# An antibody against a bacterial lipoyl-binding domain

The starting design was an antibody Fv, a heavy chain (HC) paired with a light chain (LC), with no well-defined pose on its target, a bacterial lipoyl-binding domain-containing protein. All complexes here were modeled, and all binding outcomes were predicted from them rather than measured.

Target: MAMESVPVVVPQMGVVEEFVLLEWLVNDGSTVSEGQPLASIETEKTELEVESPANGQLQVLRHPSPESIQIGEPLANIISGSQ

Starting design: VH: QVQLPESGPRLVKPSETLSLTCSVSGESISSSNYEWTWIRQHPGKGLEWIGNIDYIGSIKYSPSLKTRLTISIDTSKNQFYLRLNSATAADTAVYYCARRKLEPIDKNYYDFGMDVWGQGTTVTVSS VL: DIVMTQSPLSLPVTPGEPASISCRSSQSLLFTNGDNYLDWYLQKPGQSPQLLIYLASNRASGVPDRFSGSGSGTYFTLKISRVEAEDVGVYYCMQQMKPSRTFGQGTKVEIK

The two are predicted to dock like this:
């Protein structure tokens, strides 16, 4: 039995290079489903929600703060263990 | 009790690399609740932020030092590091490491600032 | 970078009297969560800096209640309601709004 880890990242969106994490919509450690909104972010163009890429348990890596985060840096992991 | 002693050579020759270690005791450096920070203070001057690193290795650098600066972390040794290449006399300062504390409350986090500081180590860059 | 400007730069005080230090930022330090990302630090003679106030108005653990912080946006104040001899040192404000953190120039508080 292996634990799988899928990173929660904001994918490339044209020329957007960075964003600000505004808030987590679910608690650290919560069970989440693929497609579920996890966090709200702000880019230079708009506010967006980041959705879970998989089913599993949320492991938060980043805190809401005014500091910018680079596109591609993980905000969290989704941890799944079969069985 | 958390302590952050700084260590490294006190005298560095111009053009050589300034290398410092911050050893974290009383706390795991791997906690997602903390960022690990380098600050310096030039003789008779105020405080200058150098950069910080978190437990997964995400780094922010001072723009003025970025081209010469490397910050790294070794979680197995509970240490983080400062390397500043091509040292000049302008790099003479007291160097501090500090911990920035973030604490989760529900789905939000509270930023408690730099709540623990090392004792500081003086580095002189001179011929 | 966000420029942090402190006033006054030197503050002679008499024990038992109040003191006030201001800090102005070139950009707003107010984040969407309603917090202002402004800290105050004290560096006593010969010591490392210590945190006094975080998020503009919250006292750090162990800080006496004679210290208080206030302000929002671009203007902030640290007040000491009754100065004691142990309060001498250099006070710094620092913004944590942007990754390039910046400190004020410092305010030296000393007994007159």
């Amino acid at each position: 039995m292996a634990m799988e880890s899928v990173p929660v990242v904001v994918p490339q969106m044209g020329v957007v290079e960075e964003f600000v994490l505004l808030e987590w919509l679910v608690n650290d450690g919560s069970t989440v489903s693929e497609g579920q909104p996890l966090a709200s972010i702000e880019t230079e163009k708009t506010e967006l929600e980041v959705e879970s890429p998989a089913n599993g348990q949320l492991q938060v890596l980043r805190h809401p703060s005014p500091e910018s985060i680079q596109i591609g840096e993980p905000l969290a992991n989704i941890i799944s263990g079969s069985q | 009790q958390v302590q952050l002693p700084e260590s490294g050579p006190r005298l560095v020759k111009p053009s050589e690399t300034l290398s410092l270690t911050c050893s974290v005791s009383g706390e795991s450096i791997s906690s997602s609740n903390y960022e690990w920070t380098w600050i310096r203070q030039h003789p008779g001057k105020g405080l200058e932020w150098i950069g910080n690193i978190d437990y997964i290795g995400s780094i922010k650098y001072s723009p003025s030092l970025k081209t010469r600066l490397t910050i790294s972390i070794d979680t197995s040794k509970n240490q983080f590091y400062l390397r500043l290449n091509s040292a000049t006399a302008a790099d003479t300062a007291v160097y501090y490491c500090a911990r920035r504390k973030l604490e989760p409350i529900d789905k939000n986090y509270y930023d408690f600032g730099m709540d623990v500081w090392g004792q500081g180590t003086t580095v002189t860059v001179s011929s | 970078d966000i420029v942090m400007t402190q006033s006054p730069l030197s503050l002679p005080v008499t024990p038992g009297e109040p003191a006030s230090i201001s800090c102005r930022s070139s950009q707003s330090l107010l984040f969407t969560n309603g917090d202002n990302y402004l800290d105050w630090y004290l560096q006593k003679p010969g010591q490392s800096p210590q945190l006094l106030i975080y998020l503009a108005s919250n006292r750090a653990s162990g800080v006496p209640d004679r210290f208080s912080g206030s302000g929002s946006g671009t203007y902030f104040t640290l007040k000491i309601s009754r100065v004691e001899a142990e309060d001498v040192g250099v006070y710094y404000c620092m913004q944590q709004m942007k990754p390039s953190r910046t400190f004020g120039q410092g305010t030296k508080v000393e007994i007159k």

Each round made replacements in the parent, the best design so far. Numbering runs sequentially along each chain, and residues without an HC or LC label belong to the target.

## CDR-L1 and the heavy-chain loops

Round 1 replaced K to M at HC position 107, in CDR-H3, and F to V at LC position 31, in CDR-L1. Neither old residue had assignable contacts. The variant was predicted to bind more weakly, and its pose remained too uncertain to show why.

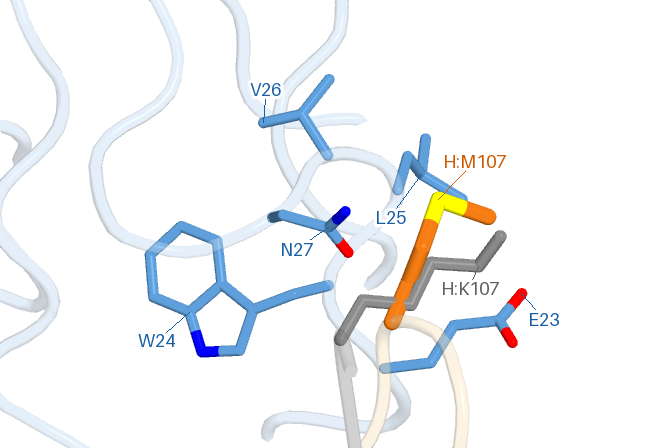
HC K to M at position 107 near target E23 to N27, with the old side chain gray, the new orange and the target blue. Throughout, dashed lines are the polar contacts of just the one model drawn; a bond that most other predictions lack is treated as absent in the text.

Round 2 tried S to N at HC position 58, in CDR-H2, and F to I at LC position 31, again without known contacts. Predicted binding was reduced, and no reliable pose emerged to explain it.

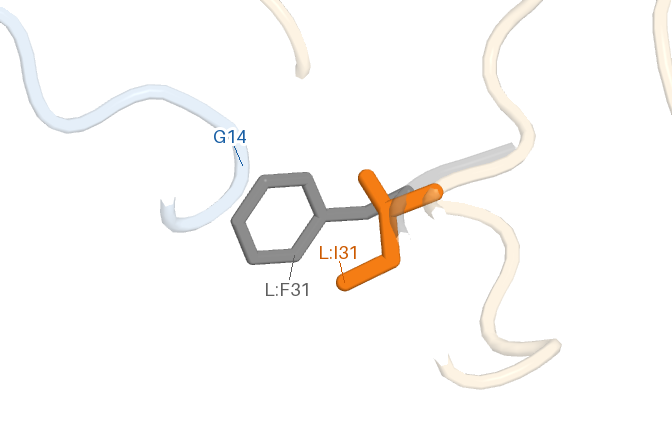
LC F to I at position 31 near target G14, with the old binder overlaid on the new pose.

Round 3 combined I to L at HC position 56, in CDR-H2, with L to V at HC position 102, in CDR-H3, both previously unplaced. Predicted affinity rose, and this became the parent. A pose appeared, with HC L56 against target L61 and R62, while HC V102 had no consistent partner. Leucine's shape may have suited the nonpolar parts of those side chains, though either replacement could have been responsible.

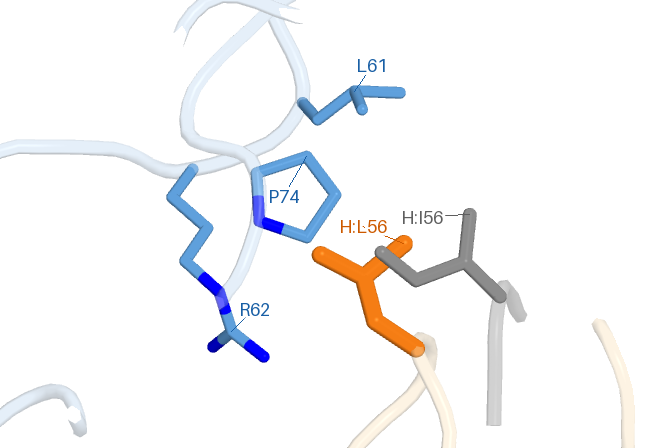
HC I to L at position 56 beside target L61, R62 and P74.

## CDR-H2 and CDR-L1 on the target surface

Round 4 introduced Y to S at HC position 55 and L to S at HC position 56. The tyrosine had hydrogen-bonded to the backbone of target L61, and the leucine had rested on L61 and R62. This was a poorer predicted binder, without a defined pose. Serines were probably too short to preserve those contacts.

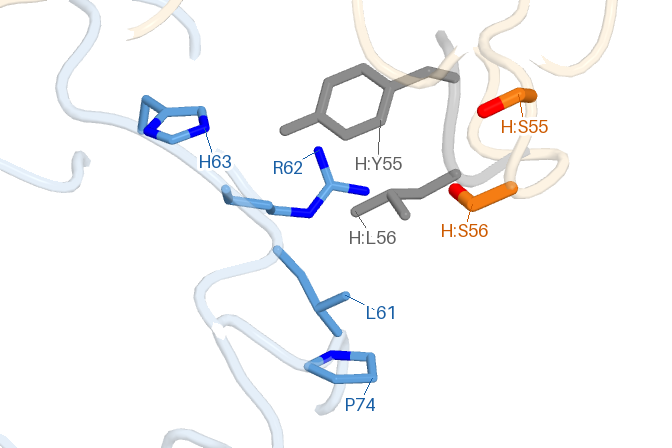
HC Y to S at position 55 and L to S at position 56, overlaid on the earlier pose near target L61 to H63.

In round 5 came S to V at HC position 58 and F to D at LC position 31. The serine had hydrogen-bonded to target E73, and the phenylalanine had covered V20, L22, S65 and P66. Predicted affinity fell sharply, and the pose became uncertain. Valine lacks a hydroxyl, and aspartate brought charge to a largely hydrophobic patch, so both were plausible causes.

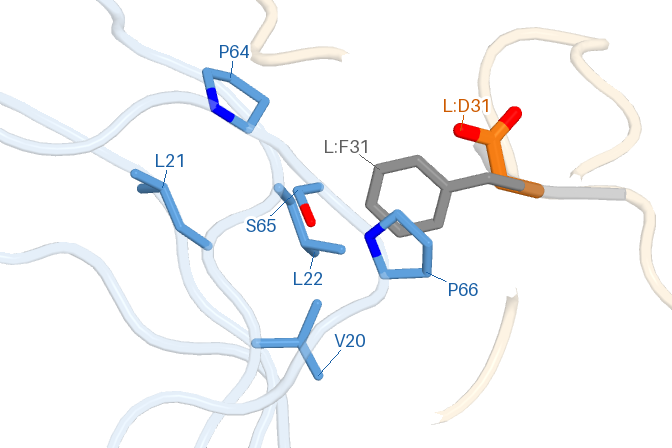
LC F to D at position 31, overlaid on the earlier pose near target V20, L22 and P66.

## CDR-H3 and target residues 23 to 27

Round 6 made two HC replacements, I to R at position 105 and Y to N at position 109. The isoleucine had no regular partner, while the tyrosine had lain against target H63 and S65. The variant was predicted to bind more tightly and became the parent. Neither new residue held a contact, and HC S58 lost its bond to E73. However, HC K107 gained V26 and N27, and HC N108 gained E23, suggesting that the loop had settled more favorably.

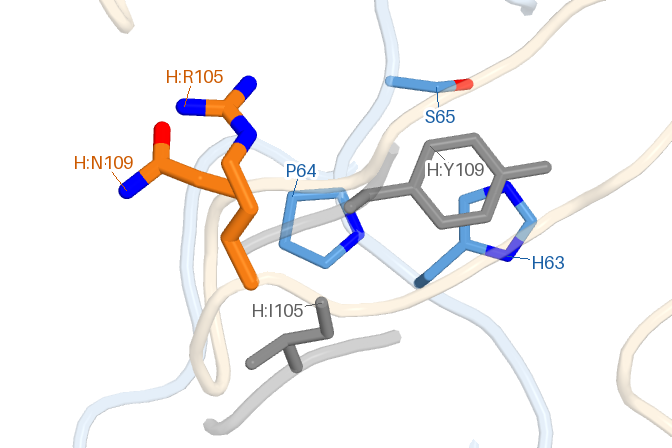
HC I to R at position 105 and Y to N at position 109 near target H63 to S65.

Round 7 paired P to R at HC position 104, which had no stable contact, with K to P at HC position 107, which had stretched along target W24, L25, V26 and N27. The pair was predicted to weaken binding. The arginine found no partner, and the proline only grazed N27 and P64, probably lacking lysine's reach.

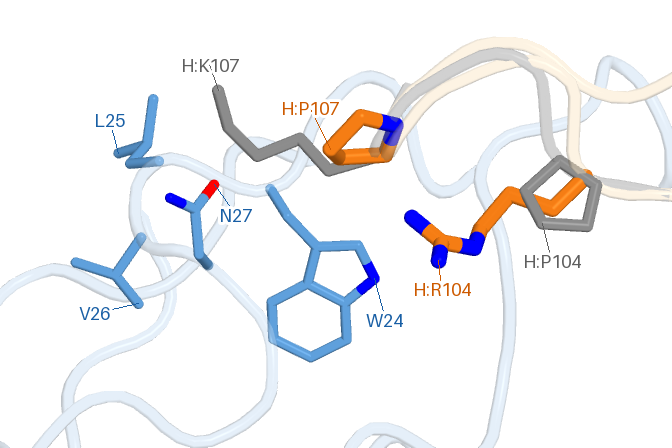
HC P to R at position 104 and K to P at position 107 near target W24 to N27.

Round 8 repeated K to P at HC position 107, the contact with W24 to N27, alongside N to Y at HC position 33, a CDR-H1 site without lasting contacts. Predicted binding was reduced. The tyrosine engaged nothing steadily and the proline merely brushed P64, again suggesting that the lysine's packing mattered.

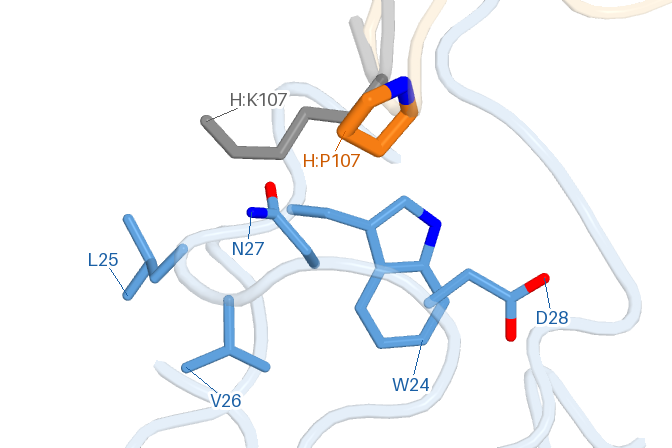
HC K to P at position 107 near target W24 to D28.

Round 9 joined that same K to P at HC position 107 with F to M at HC position 112, whose ring had leaned on target H63. Predicted affinity fell. Neither new residue kept a contact, and HC N108 lost E23, P64 and its hydrogen bond to the W24 backbone. New contacts with E73, R62 and D28 apparently did not compensate. Proline's rigid backbone may have displaced its neighbor.

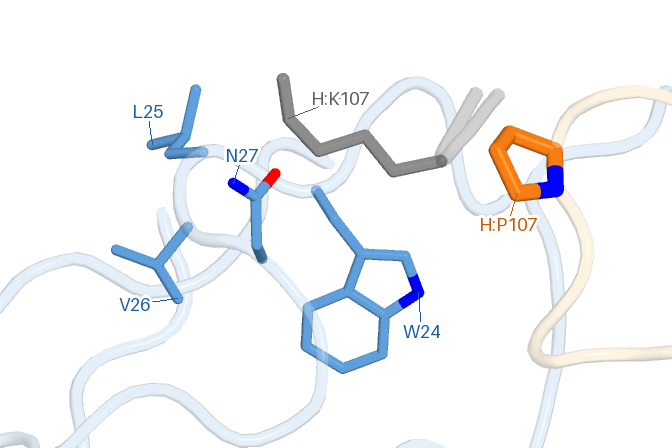
HC K to P at position 107 beside target W24 to N27.

## Around the target loop from L61 to S68

Round 10 tested S to N at HC position 58, then only skimming target R62 and E73, and Y to W at LC position 37, which had sat on P66. Predicted binding was essentially unchanged, so the parent stayed. The asparagine grazed R62, the larger ring covered S65 and P66, and LC T32 gained L22 and E42. Losses may have offset this, including the HC D54 salt bridge to R62 and the HC K60 hydrogen bond to S68.

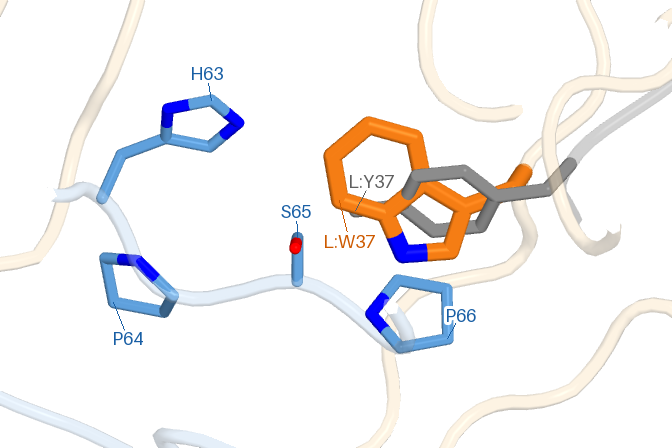
LC Y to W at position 37 beside target H63 to P66.

Round 11 took F to Y at HC position 112, against target H63, and D to N at LC position 35, which had no steady partner. The variant was predicted to bind more weakly. Neither new side chain held the target, and although HC S58 regained E73, HC K107 lost W24, V26 and N27. A shift in CDR-H3 may have been the cost.

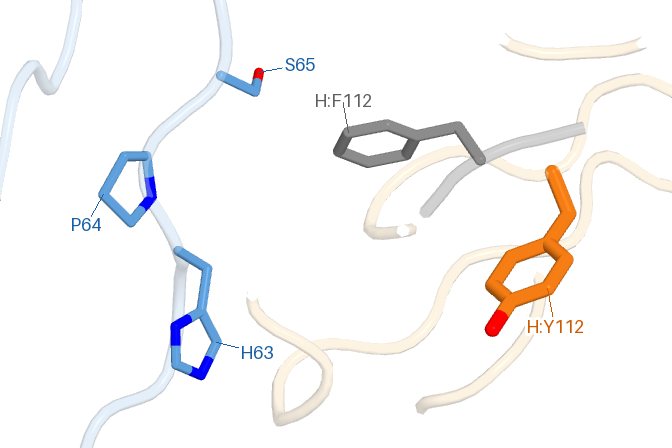
HC F to Y at position 112 near target H63 to S65.

Round 12 brought L to G at HC position 56, which had packed against target L61 and R62, and T to G at LC position 32, which had lightly touched L22. This was a much poorer predicted binder. HC G56 only skimmed R62 and E73, and LC G32 lost contact, though HC Y55 gained R62. Glycine probably sacrificed packing and loosened the loops.

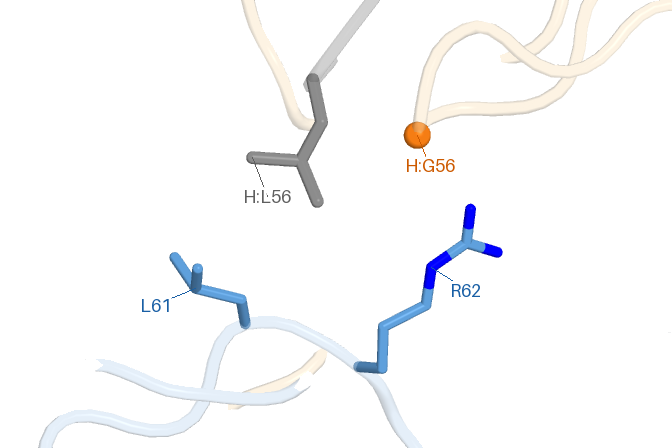
HC L to G at position 56 beside target L61 and R62.

Round 13 made E to D at HC position 35 and F to G at HC position 112, where the old residues had respectively grazed and packed against target H63. Predicted affinity held about level, and the parent was retained. Both contacts disappeared, suggesting that the aromatic ring was dispensable.

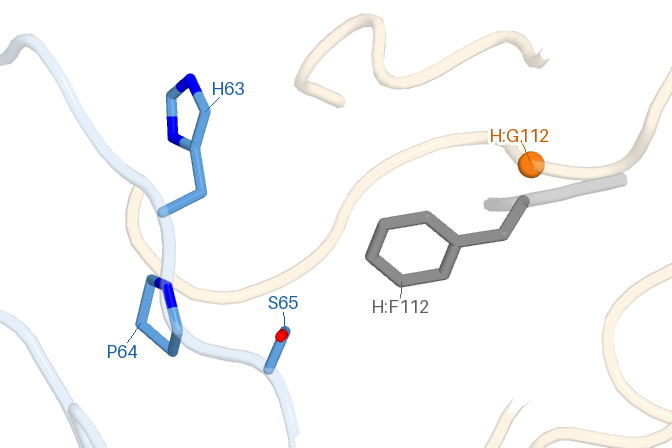
HC F to G at position 112 near target H63 to S65.

Round 14 combined R to K at HC position 100, which had formed a salt bridge with target E67, and F to M at HC position 112, on H63. Predicted binding was improved, making this the parent. The lysine had no steady contact, the methionine just touched H63, and LC F31 gained P64. These contacts did not readily explain the improvement.

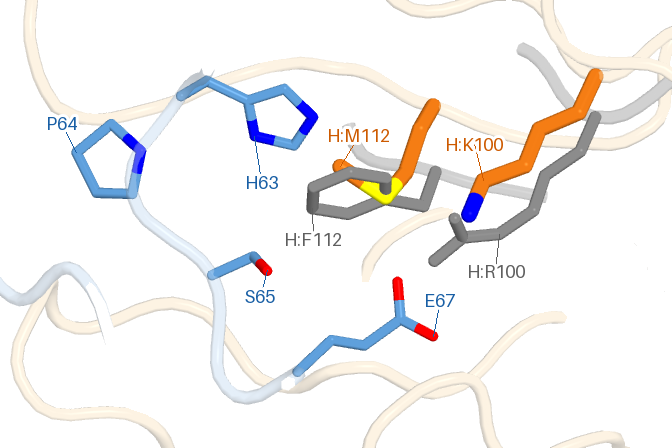
HC R to K at position 100 and F to M at position 112 near target H63 and E67.

## The middle of CDR-H3

Round 15 tried E to G at HC position 103, which had no consistent partner, with K to P at HC position 107, still lying along target W24 to N27. The pair was predicted to weaken binding. Neither new residue made steady contact, and HC N108 lost E23, W24 and P64, probably reflecting a disturbed loop. HC E35 also approached the like-charged target E67.

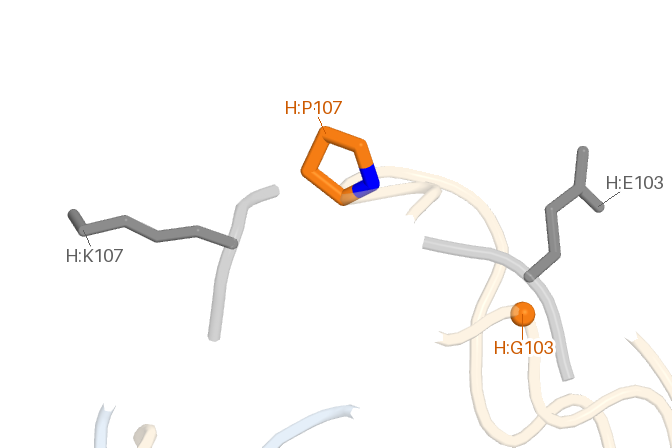
HC E to G at position 103 and K to P at position 107, with the old binder overlaid on the new pose and no target residue nearby.

Round 16 paired E to G at HC position 103 with P to R at HC position 104, neither a regular contact site. Predicted affinity dropped steeply. The glycine brushed H63 and the arginine stayed unpartnered, while HC K107 lost W24, L25 and V26. HC E35 again neared E67, and HC S58 regained E73. Adding glycine while removing proline may have made the loop too flexible.

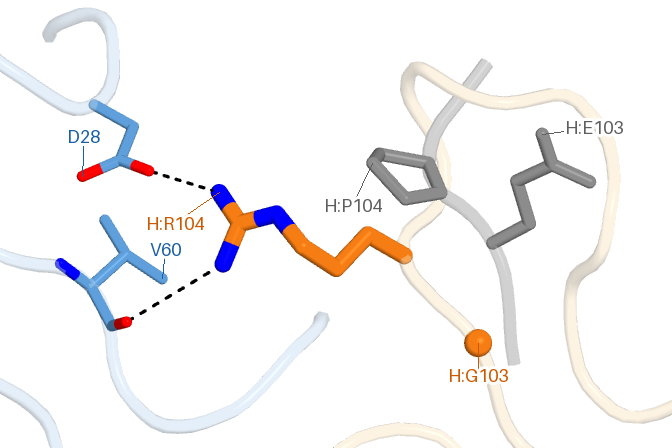
HC E to G at position 103 and P to R at position 104 near target D28 and V60.

Round 17 combined N to Y at HC position 33 with E to G at HC position 103, both without stable contacts. The variant was predicted to bind far more weakly. Neither new residue engaged the target, and the same changes recurred at HC K107, HC E35 and HC S58. HC E103 may therefore have supported the loop's shape, although it was never replaced alone.

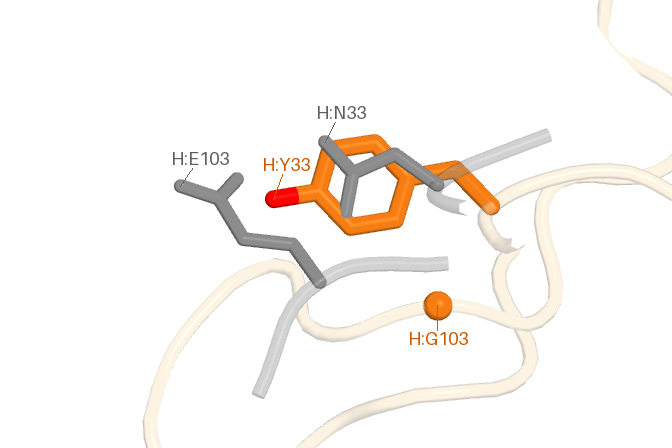
HC N to Y at position 33 and E to G at position 103, with no target residue nearby.

## The whole interface

The best design came from round 14 and was a far better predicted binder than the start, with a moderately confident interface. It carried six HC replacements: I to L at position 56, R to K at 100, L to V at 102, I to R at 105, Y to N at 109 and F to M at 112.

Final design: VH: QVQLPESGPRLVKPSETLSLTCSVSGESISSSNYEWTWIRQHPGKGLEWIGNIDYLGSIKYSPSLKTRLTISIDTSKNQFYLRLNSATAADTAVYYCARKKVEPRDKNNYDMGMDVWGQGTTVTVSS VL: DIVMTQSPLSLPVTPGEPASISCRSSQSLLFTNGDNYLDWYLQKPGQSPQLLIYLASNRASGVPDRFSGSGSGTYFTLKISRVEAEDVGVYYCMQQMKPSRTFGQGTKVEIK

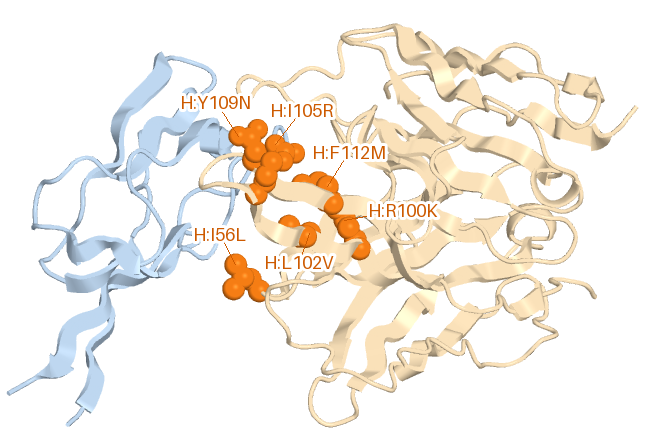
The final complex, with the target pale blue, the binder pale orange and changed side chains as orange spheres.

Because replacements came in pairs, single-position preferences remained inferences. The predictions favored hydrophobic packing by HC L56 on target L61 and R62, by LC F31 on V20, L22 and P64 to P66, and by LC Y37 and LC M97 on P66. HC V102 and HC Y110 covered H63. They also favored the long HC K107 along W24 to N27, beside a polar HC N108 bonded to the W24 backbone. Complementary charges paired HC D54 with R62 and LC R101 with E67, while HC Y55 and HC K60 hydrogen-bonded to the backbone at L61 and S68.

HC position 112 did not appear to need a ring. The predictions argued against proline at HC 107, glycine at HC 103, arginine at HC 104, very small residues at HC 55 and 56, and smaller or charged residues at LC 31.